# Mutating an antibody Fv against RsfS

The target is the ribosomal silencing factor RsfS from Alphaproteobacteria.

Target sequence: MLSLIKSTLEDDKAEDLVTIDLTDKTSLADHMVIATGSSSRRVAAMAEHIVEAIKDAGQGRASAEGTEQGDWVLVDTGDVIVHLFRPEVRAFYNIEEMWGVENPALKQQAARLY

Starting Fv, with its heavy chain (HC) and light chain (LC) each numbered sequentially: VH: QVQLQESGPGLVKPSETLSLTCTVSGFINVFNHFHWVRQAPGKGLEWLGVILYGGVARYNTPFTSRLTISVDTSKNQFSLKLSSVTAADTAVYYCARGKGPIMEHWGQGTLVTVSS VL: EIVLTQSPDFQSVTPKEKVTITCRASQSVTFPLHWYQQKPDQSPKLLIKHASTLQSGIPSRFSGSGSGTDFTLTINSLEAEDAATYYCQQEHGLRGTFGQGTKLEIK

Folding the sequences together gives this model.
Amino acid sequence: MLSLIKSTLEDDKAEDLVTIDLTDKTSLADHMVIATGSSSRRVAAMAEHIVEAIKDAGQGRASAEGTEQGDWVLVDTGDVIVHLFRPEVRAFYNIEEMWGVENPALKQQAARLY
Amino acid sequence: QVQLQESGPGLVKPSETLSLTCTVSGFINVFNHFHWVRQAPGKGLEWLGVILYGGVARYNTPFTSRLTISVDTSKNQFSLKLSSVTAADTAVYYCARGKGPIMEHWGQGTLVTVSS
Amino acid sequence: EIVLTQSPDFQSVTPKEKVTITCRASQSVTFPLHWYQQKPDQSPKLLIKHASTLQSGIPSRFSGSGSGTDFTLTINSLEAEDAATYYCQQEHGLRGTFGQGTKLEIK
Repeated sequence: MLSLIKSTLEDDKAEDLVTIDLTDKTSLADHMVIATGSSSRRVAAMAEHIVEAIKDAGQGRASAEGTEQGDWVLVDTGDVIVHLFRPEVRAFYNIEEMWGVENPALKQQAARLY
Repeated sequence: QVQLQESGPGLVKPSETLSLTCTVSGFINVFNHFHWVRQAPGKGLEWLGVILYGGVARYNTPFTSRLTISVDTSKNQFSLKLSSVTAADTAVYYCARGKGPIMEHWGQGTLVTVSS
Repeated sequence: EIVLTQSPDFQSVTPKEKVTITCRASQSVTFPLHWYQQKPDQSPKLLIKHASTLQSGIPSRFSGSGSGTDFTLTINSLEAEDAATYYCQQEHGLRGTFGQGTKLEIK
């Protein structure tokens, strides 16, 4: 499941893909994937492509929330939770910090200042 | 239909721990964020913190040393513990829920009085 | 940390009039700014999400606008039932903060 999701995102030109192992942090899922899409429309399309890829591979069902706005879309696949953001929205919420990892969007902003 | 109900003691002594539970009816999933918000008598709303359904929480900065928010997914409950309370912690406490960070659904609130 | 400053703190208003409430953020919050209504002795209720999107079931006399740091809630023909306190709220870094509130009373 994880590799299918990652390859789908890579084919969609997702940016700053981060994978977090959740097996020692929560029982909610095994992995979290966080990625950036260049626009709200791109983010919504990336989520839809993941849902379709999982269905087409016969790997169960997935659901998505937030595709109408396309700012922050969450895809629940059971074992993998996927967060898709527009660039500025990813920096704004900084959910990576909640899981103890660096946020690439904040790292890029800091580099531009220097 | 989503409903939230706060429960817990209405009276807490100074220096003790305030403990509240919010029971959520209806469907919940990983898309939901759960919040605690309070309102002192005659004052505005004060956001305390949020917990994601997976148990990761974030707190308002003044409360980070005293506040713990937790979730029990088997009971559809999330909880607030606020340690070392004073009279300044007297307020109506609300729980709230939304899909993502927006507070679409609110409980009716419960008054907690801190008094000796 | 983002501070939300509302204006005015209090306003006495006449039914049928247009009312404007402002919210200023100490730094940009462009999309995740929301408006809540709290009637006396009631829980808060979501009115407007993402600055301008009217929540389902909210009367069309309510509208929101603004971006960046300056936001406005407008009531375009005040009704007596609109007597309440109104709050703006933002979620920068998943840390929600509220403005101090604007209380509307009907003359």

Nothing here comes from an assay; every structure and every effect on binding is a model's prediction.

## Around the target's T26 loop and F92

Q: Step 1 combines HC G54R, LC V29W and LC H92L. In the starting design, the first parent, HC G54 in CDR-H2 makes a backbone hydrogen bond to target T26, LC V29 grazes target F92, and LC H92 rests against that same ring. Does the variant bind more or less avidly?

A: Far less avidly, by prediction, so the parent stays. The variant has no reliable modelled pose. Added charge or bulk may be responsible, but no single mutation can be blamed.

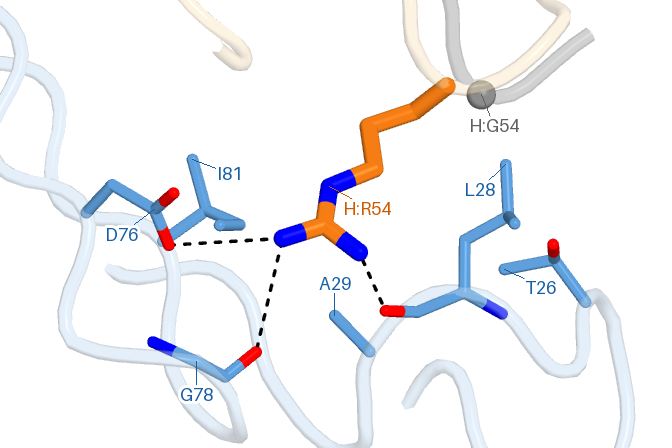
HC G54R near target T26, L28 and D76, with the old residue gray, the new one orange and the target's residues blue. Dashes in these pictures mark polar contacts in a single prediction; some don't hold up in repeat predictions, and the text doesn't count them.

Q: Step 2 tries HC G54N, HC K99R and LC H92W. It changes the same contacts with target T26 and F92, plus a CDR-H3 lysine that just reaches target E65. Is this an improvement in binding?

A: No, a large predicted regression, and it is dropped. The antibody cannot be placed with confidence, so contacts offer no explanation.

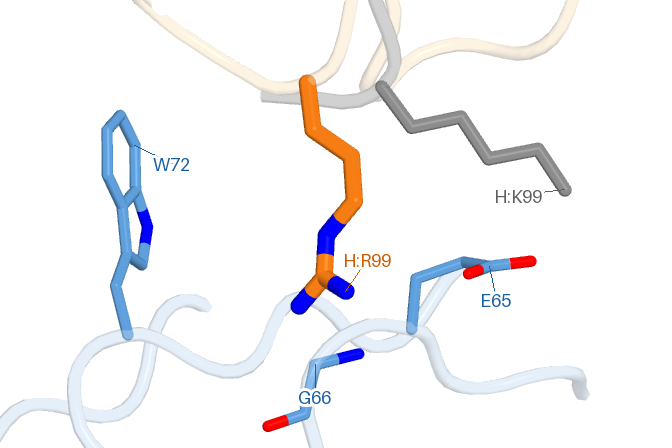
HC K99R near target E65 and W72, with the variant laid onto the parent's pose.

Q: Step 3 makes HC R58K, LC H92L and LC G93S. HC R58 forms a salt bridge with target E97, hydrogen-bonds to the Y93 backbone and touches M98. LC H92 leans on target F92, and LC G93 bonds to it backbone to backbone. Would these mutations hurt binding?

A: Yes, they are predicted to hurt, and the parent stands. Lysine keeps arginine's charge, though not its reach or hydrogen-bonding geometry. Without a dependable pose, the cause remains open.

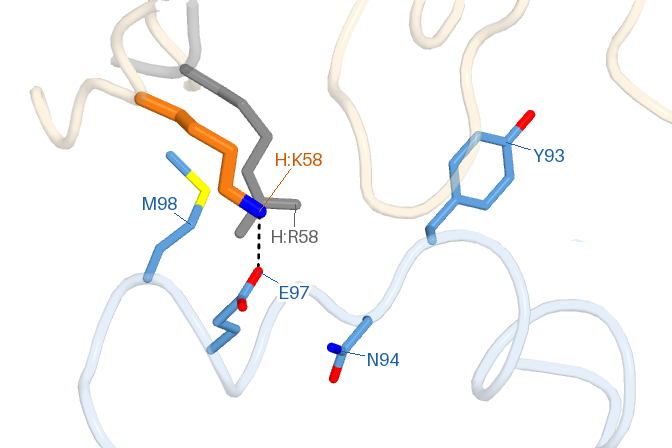
HC R58K beside target Y93, E97 and M98.

## The aromatic surface at W72, F92 and Y93

Q: Step 4 brings HC H33W, HC P101Y and LC F31E. HC H33 sits against target W72 and HC P101 against Y93, while LC F31 skims target D71 and R86. Would the complex be more or less stable?

A: Much less stable, the model predicts, so none is kept. No clear pose emerges. Larger rings may crowd places where the partners already meet, though the new glutamate could also contribute.

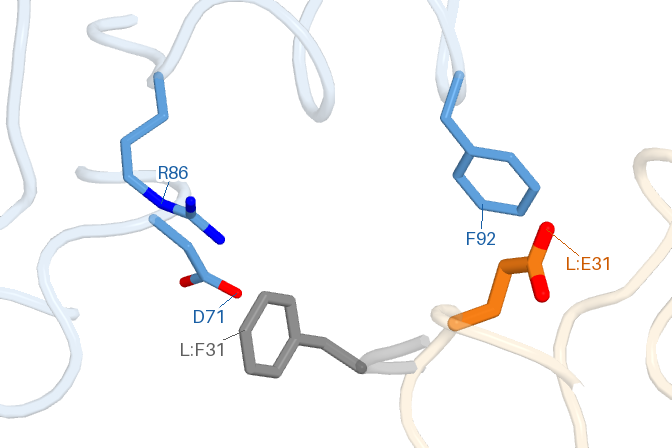
LC F31E near target D71, R86 and F92.

Q: Step 5 is LC L94E alone. This CDR-L3 leucine nestles among target W72, Y93 and M98. Is the interaction likely to be reinforced?

A: No, it is predicted to be severely undermined, and leucine stays. There is no trustworthy pose, but a plausible reason is that glutamate would have to shed water to enter a largely hydrophobic site, where none of those neighbours can balance its charge.

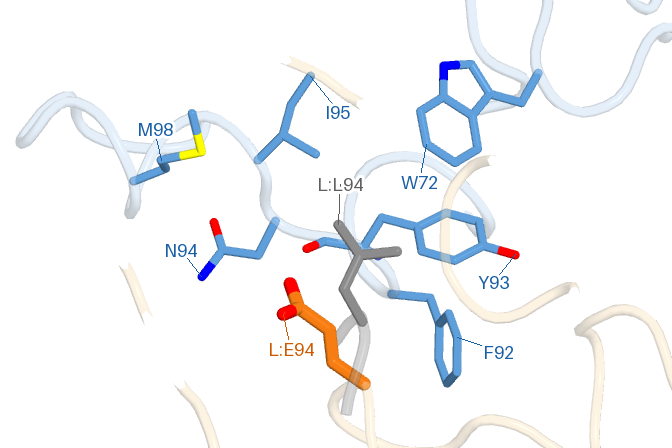
LC L94E among target W72, Y93, I95 and M98.

Q: Step 6 joins LC S28Q, LC H92L and LC G93Y. The serine has no lasting target contact, while the histidine side chain and glycine backbone engage target F92. Would this help or hurt?

A: Neither, really: predicted binding is about the same, and the parent is retained. LC L92 still meets target F92. LC Y93 keeps the backbone bond and adds contact with target F92 and N94, while LC Q28 stays unengaged. The backbone bond apparently does not require glycine, and extra contact need not bring a gain.

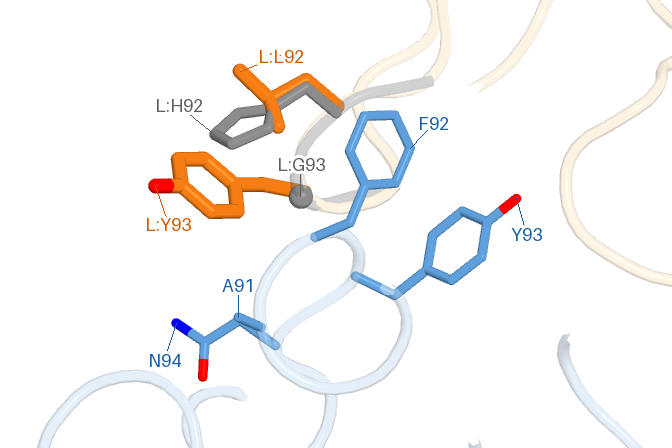
LC G93Y and LC H92L beside target F92, Y93 and N94.

## The helical face from V89 to W99

Q: Step 7 pairs HC R58N with LC P32I. The arginine engages target Y93, E97 and M98, whereas the CDR-L1 proline has no steady partner. Does the variant bind more or less avidly than the parent?

A: More avidly, by prediction, and it becomes the parent. HC N58 retains only the contact with target M98, but LC I32 now lies against target F92 and Y93. Covering these rings with a branched hydrophobic side chain may outweigh the lost salt bridge and hydrogen bond, although neither mutation is tested alone.

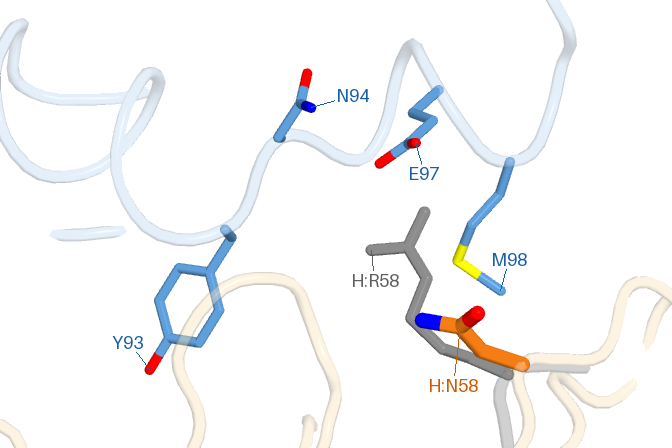
HC R58N near target Y93, E97 and M98.

Q: Step 8 introduces HC F31H, HC V56P and LC F31G. HC F31 contacts target L74 and D76, HC V56 contacts target M98 and W99, and LC F31 contacts target D71 and V89. Does binding improve?

A: No, it is computed to be neither better nor worse, so the parent remains. HC H31 meets target E65 and L74, HC P56 keeps the valine's partners, and HC L52 gains target I95. LC G31 loses contact, suggesting that the ring there is dispensable or its loss is offset.

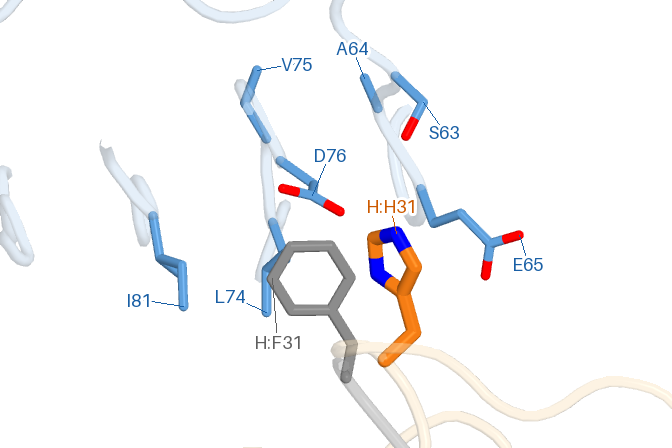
HC F31H near target E65, L74 and D76.

Q: Step 9 is HC A57T, at a CDR-H2 alanine that only brushes target M98. Would it hurt how the antibody sticks?

A: No, no real effect is expected, and alanine is kept. Threonine touches target M98 just as lightly, so its added hydroxyl and methyl groups probably have little to act on.

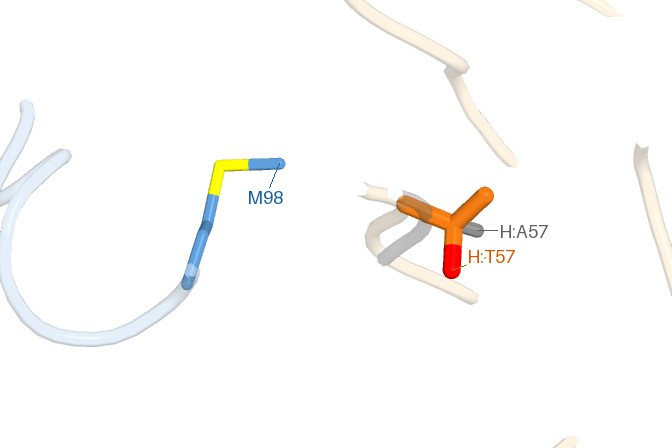
HC A57T beside target M98.

## The strands at E65, L74 and D76, and the nearby rings

Q: Step 10 combines HC F31V and LC I32R. The CDR-H1 phenylalanine lies on target L74 and D76, and the isoleucine on target F92 and Y93. Would the complex be more or less stable?

A: Far less stable in the prediction, and both are discarded. The pose is uncertain. Valine may be too short to cover the strand, arginine may suit the aromatic patch poorly, or both.

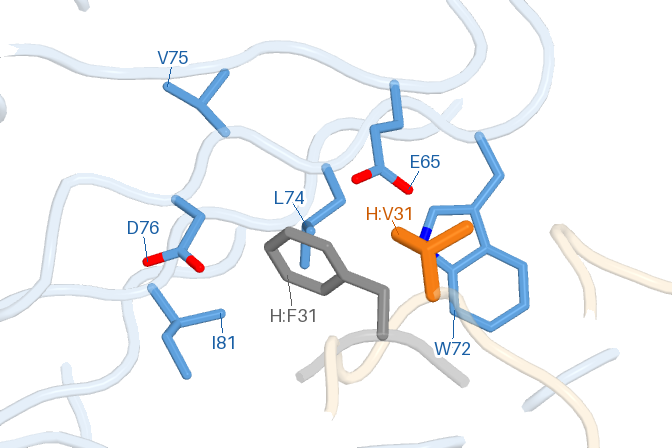
HC F31V near target E65, W72, L74 and D76.

Q: Step 11 makes only HC V30T. This CDR-H1 valine presses against target L28 and D76. Is the interaction likely to be reinforced?

A: Yes, it is predicted to be reinforced, and this is the new parent. Threonine keeps the contact with target L28 and hydrogen-bonds to D76. Being close to valine in shape, it probably preserves the fit while giving the carboxylate a polar partner. Elsewhere, HC N29 picks up target E65 and HC F31 picks up W72, while LC L94 loses target I95.

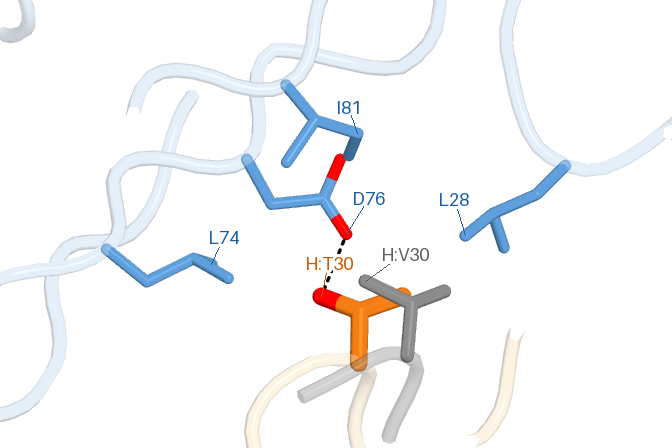
HC V30T beside target L28, D76 and I81.

Q: Step 12 tries HC F31K, LC I32L and LC L94I. HC F31 now covers target E65, W72 and L74. LC I32 meets target F92 and Y93, and LC L94 meets target W72, Y93 and M98. Would the set help or hurt?

A: Hurt, and badly, according to the model, so it is set aside. No pose is convincing enough to show why. Lysine puts a charge near hydrophobic residues, and both LC swaps move a side chain's branch point, so any of the three could disturb the fit.

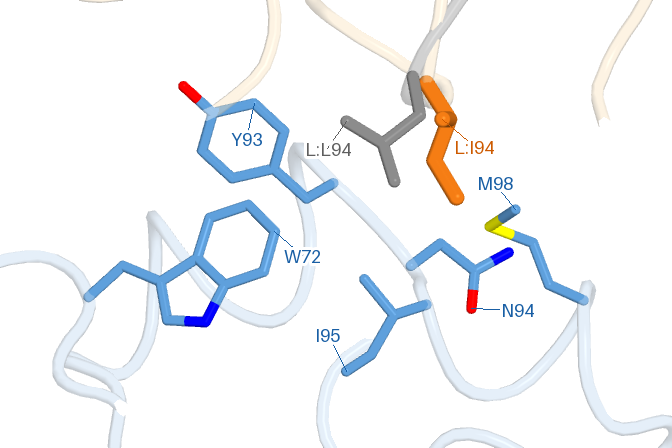
LC L94I near target W72, Y93 and M98, with the variant laid onto the parent's pose.

## Between L28 and W99

Q: Step 13 combines HC G54L, HC V56A and LC E91D. The glycine backbone bonds to target T26, the valine touches target M98 and W99, and the glutamate both rests on and hydrogen-bonds to target Y93. Does the variant bind more or less avidly?

A: More avidly, as modelled, and all three mutations pass into the parent. HC L54 reaches target L28, I81 and W99, HC A56 keeps the valine's partners, and LC D91 only grazes target F92 and Y93. CDR-H1 contacts shift, with HC N29 losing target E65, and LC L94 regains target I95. Leucine's new hydrophobic packing plausibly outweighs the lost hydrogen bonds, but the gain belongs to the set.

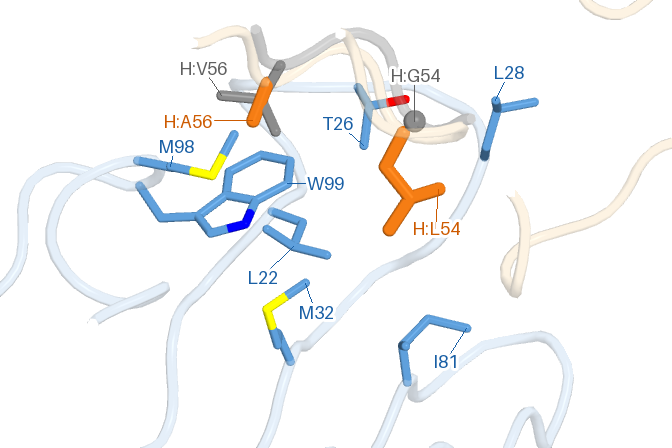
HC G54L and HC V56A near target T26, L28, I81, M98 and W99.

## The LC side of the interface

Q: Step 14 makes LC L94I by itself. The leucine contacts target W72, Y93, I95 and M98. Does this represent an improvement in binding?

A: No, a large regression is predicted, and leucine remains. Of those partners, isoleucine keeps only M98. The two side chains are alike in size and hydrophobicity, so shape is the likely issue: isoleucine branches nearer the backbone. This mutation could also account for step 12, without clearing its companions there.

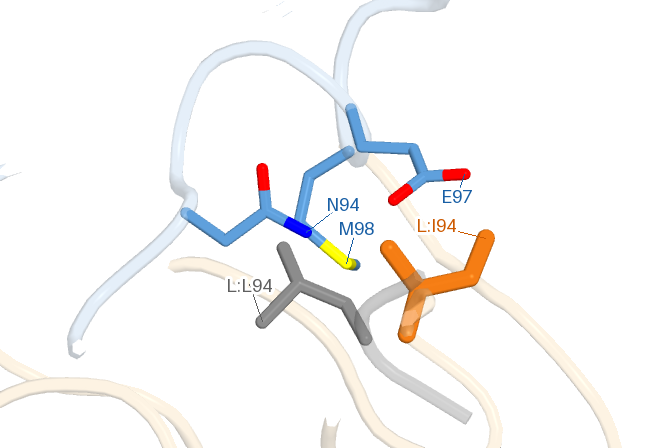
LC L94I near target N94, E97 and M98, with the parent laid onto the variant's pose.

Q: Step 15 is LC F31K, replacing a CDR-L1 ring that lies against target D71 and V89. Would it hurt binding?

A: No, the model expects no real effect, and the parent is unchanged. Lysine finds no steady contact, even with acidic target D71 nearby. As in step 8, the ring's contacts seem to contribute little.

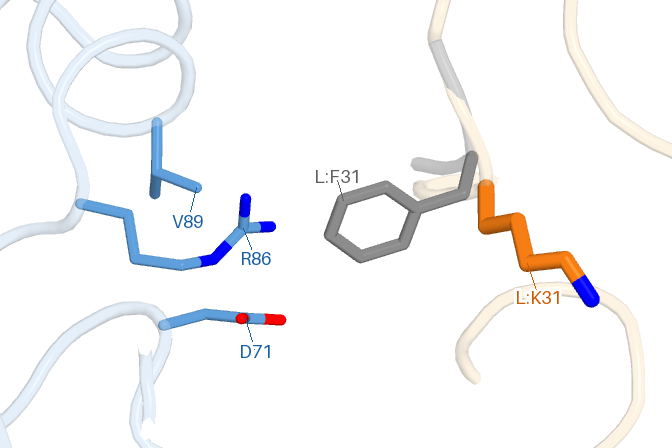
LC F31K near target D71, R86 and V89.

Q: Step 16 pairs LC D91E with LC H92F. The aspartate lightly touches target F92 and Y93, and the histidine rests on target F92. Would the complex be more or less stable?

A: About equally stable, by prediction, so neither is adopted. LC E91 recovers its hydrogen bond and packing with target Y93, LC F92 lies on target F92, and HC T73 gains target L28. The restored bond seems to add little, perhaps because it merely replaces bonds to water.

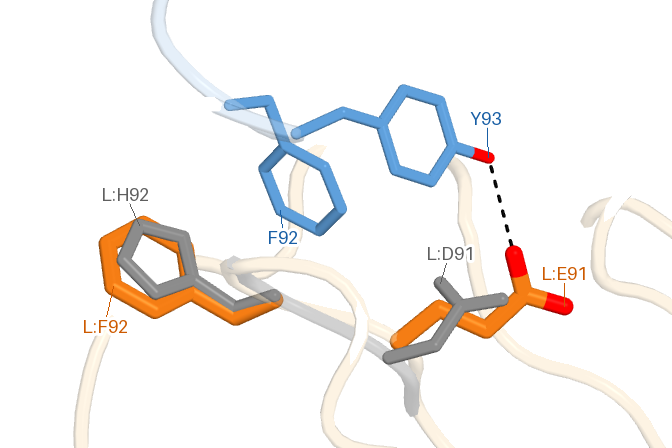
LC D91E and LC H92F beside target F92 and Y93.

## The whole interface

The best design comes from step 13 and is predicted to bind far better than the start. It carries HC V30T, G54L, V56A and R58N, with LC P32I and E91D.

Final sequence: VH: QVQLQESGPGLVKPSETLSLTCTVSGFINTFNHFHWVRQAPGKGLEWLGVILYLGAANYNTPFTSRLTISVDTSKNQFSLKLSSVTAADTAVYYCARGKGPIMEHWGQGTLVTVSS VL: EIVLTQSPDFQSVTPKEKVTITCRASQSVTFILHWYQQKPDQSPKLLIKHASTLQSGIPSRFSGSGSGTDFTLTINSLEAEDAATYYCQQDHGLRGTFGQGTKLEIK

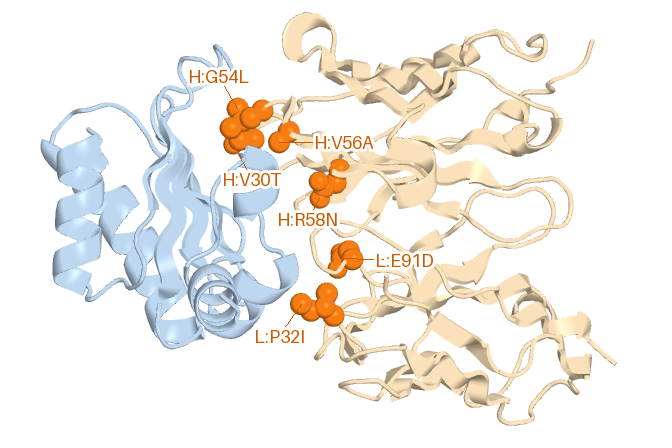
The final complex, with the target pale blue, the binder pale orange and side chains that differ from the start as orange spheres.

The predictions favor well-fitted hydrophobic contact supported by a few hydrogen bonds. The clearest preferences, each tested alone, are leucine at LC 94, against target W72, Y93, I95 and M98, and threonine at HC 30, bonding to target D76. Combined mutations also support leucine at HC 54 for target L28, I81 and W99, isoleucine at LC 32 for target F92 and Y93, and a compact nonpolar residue at HC 56. A ring at HC 31 appears the safer choice over the target's strands. LC 31, LC 91 to 93 and HC 57 accept some variation.

The predictions disfavor glutamate or even isoleucine at LC 94. More tentatively, since these mutations come only in groups, they argue against arginine or asparagine at HC 54, arginine at LC 32, valine or lysine at HC 31, and larger rings at HC 33 and HC 101.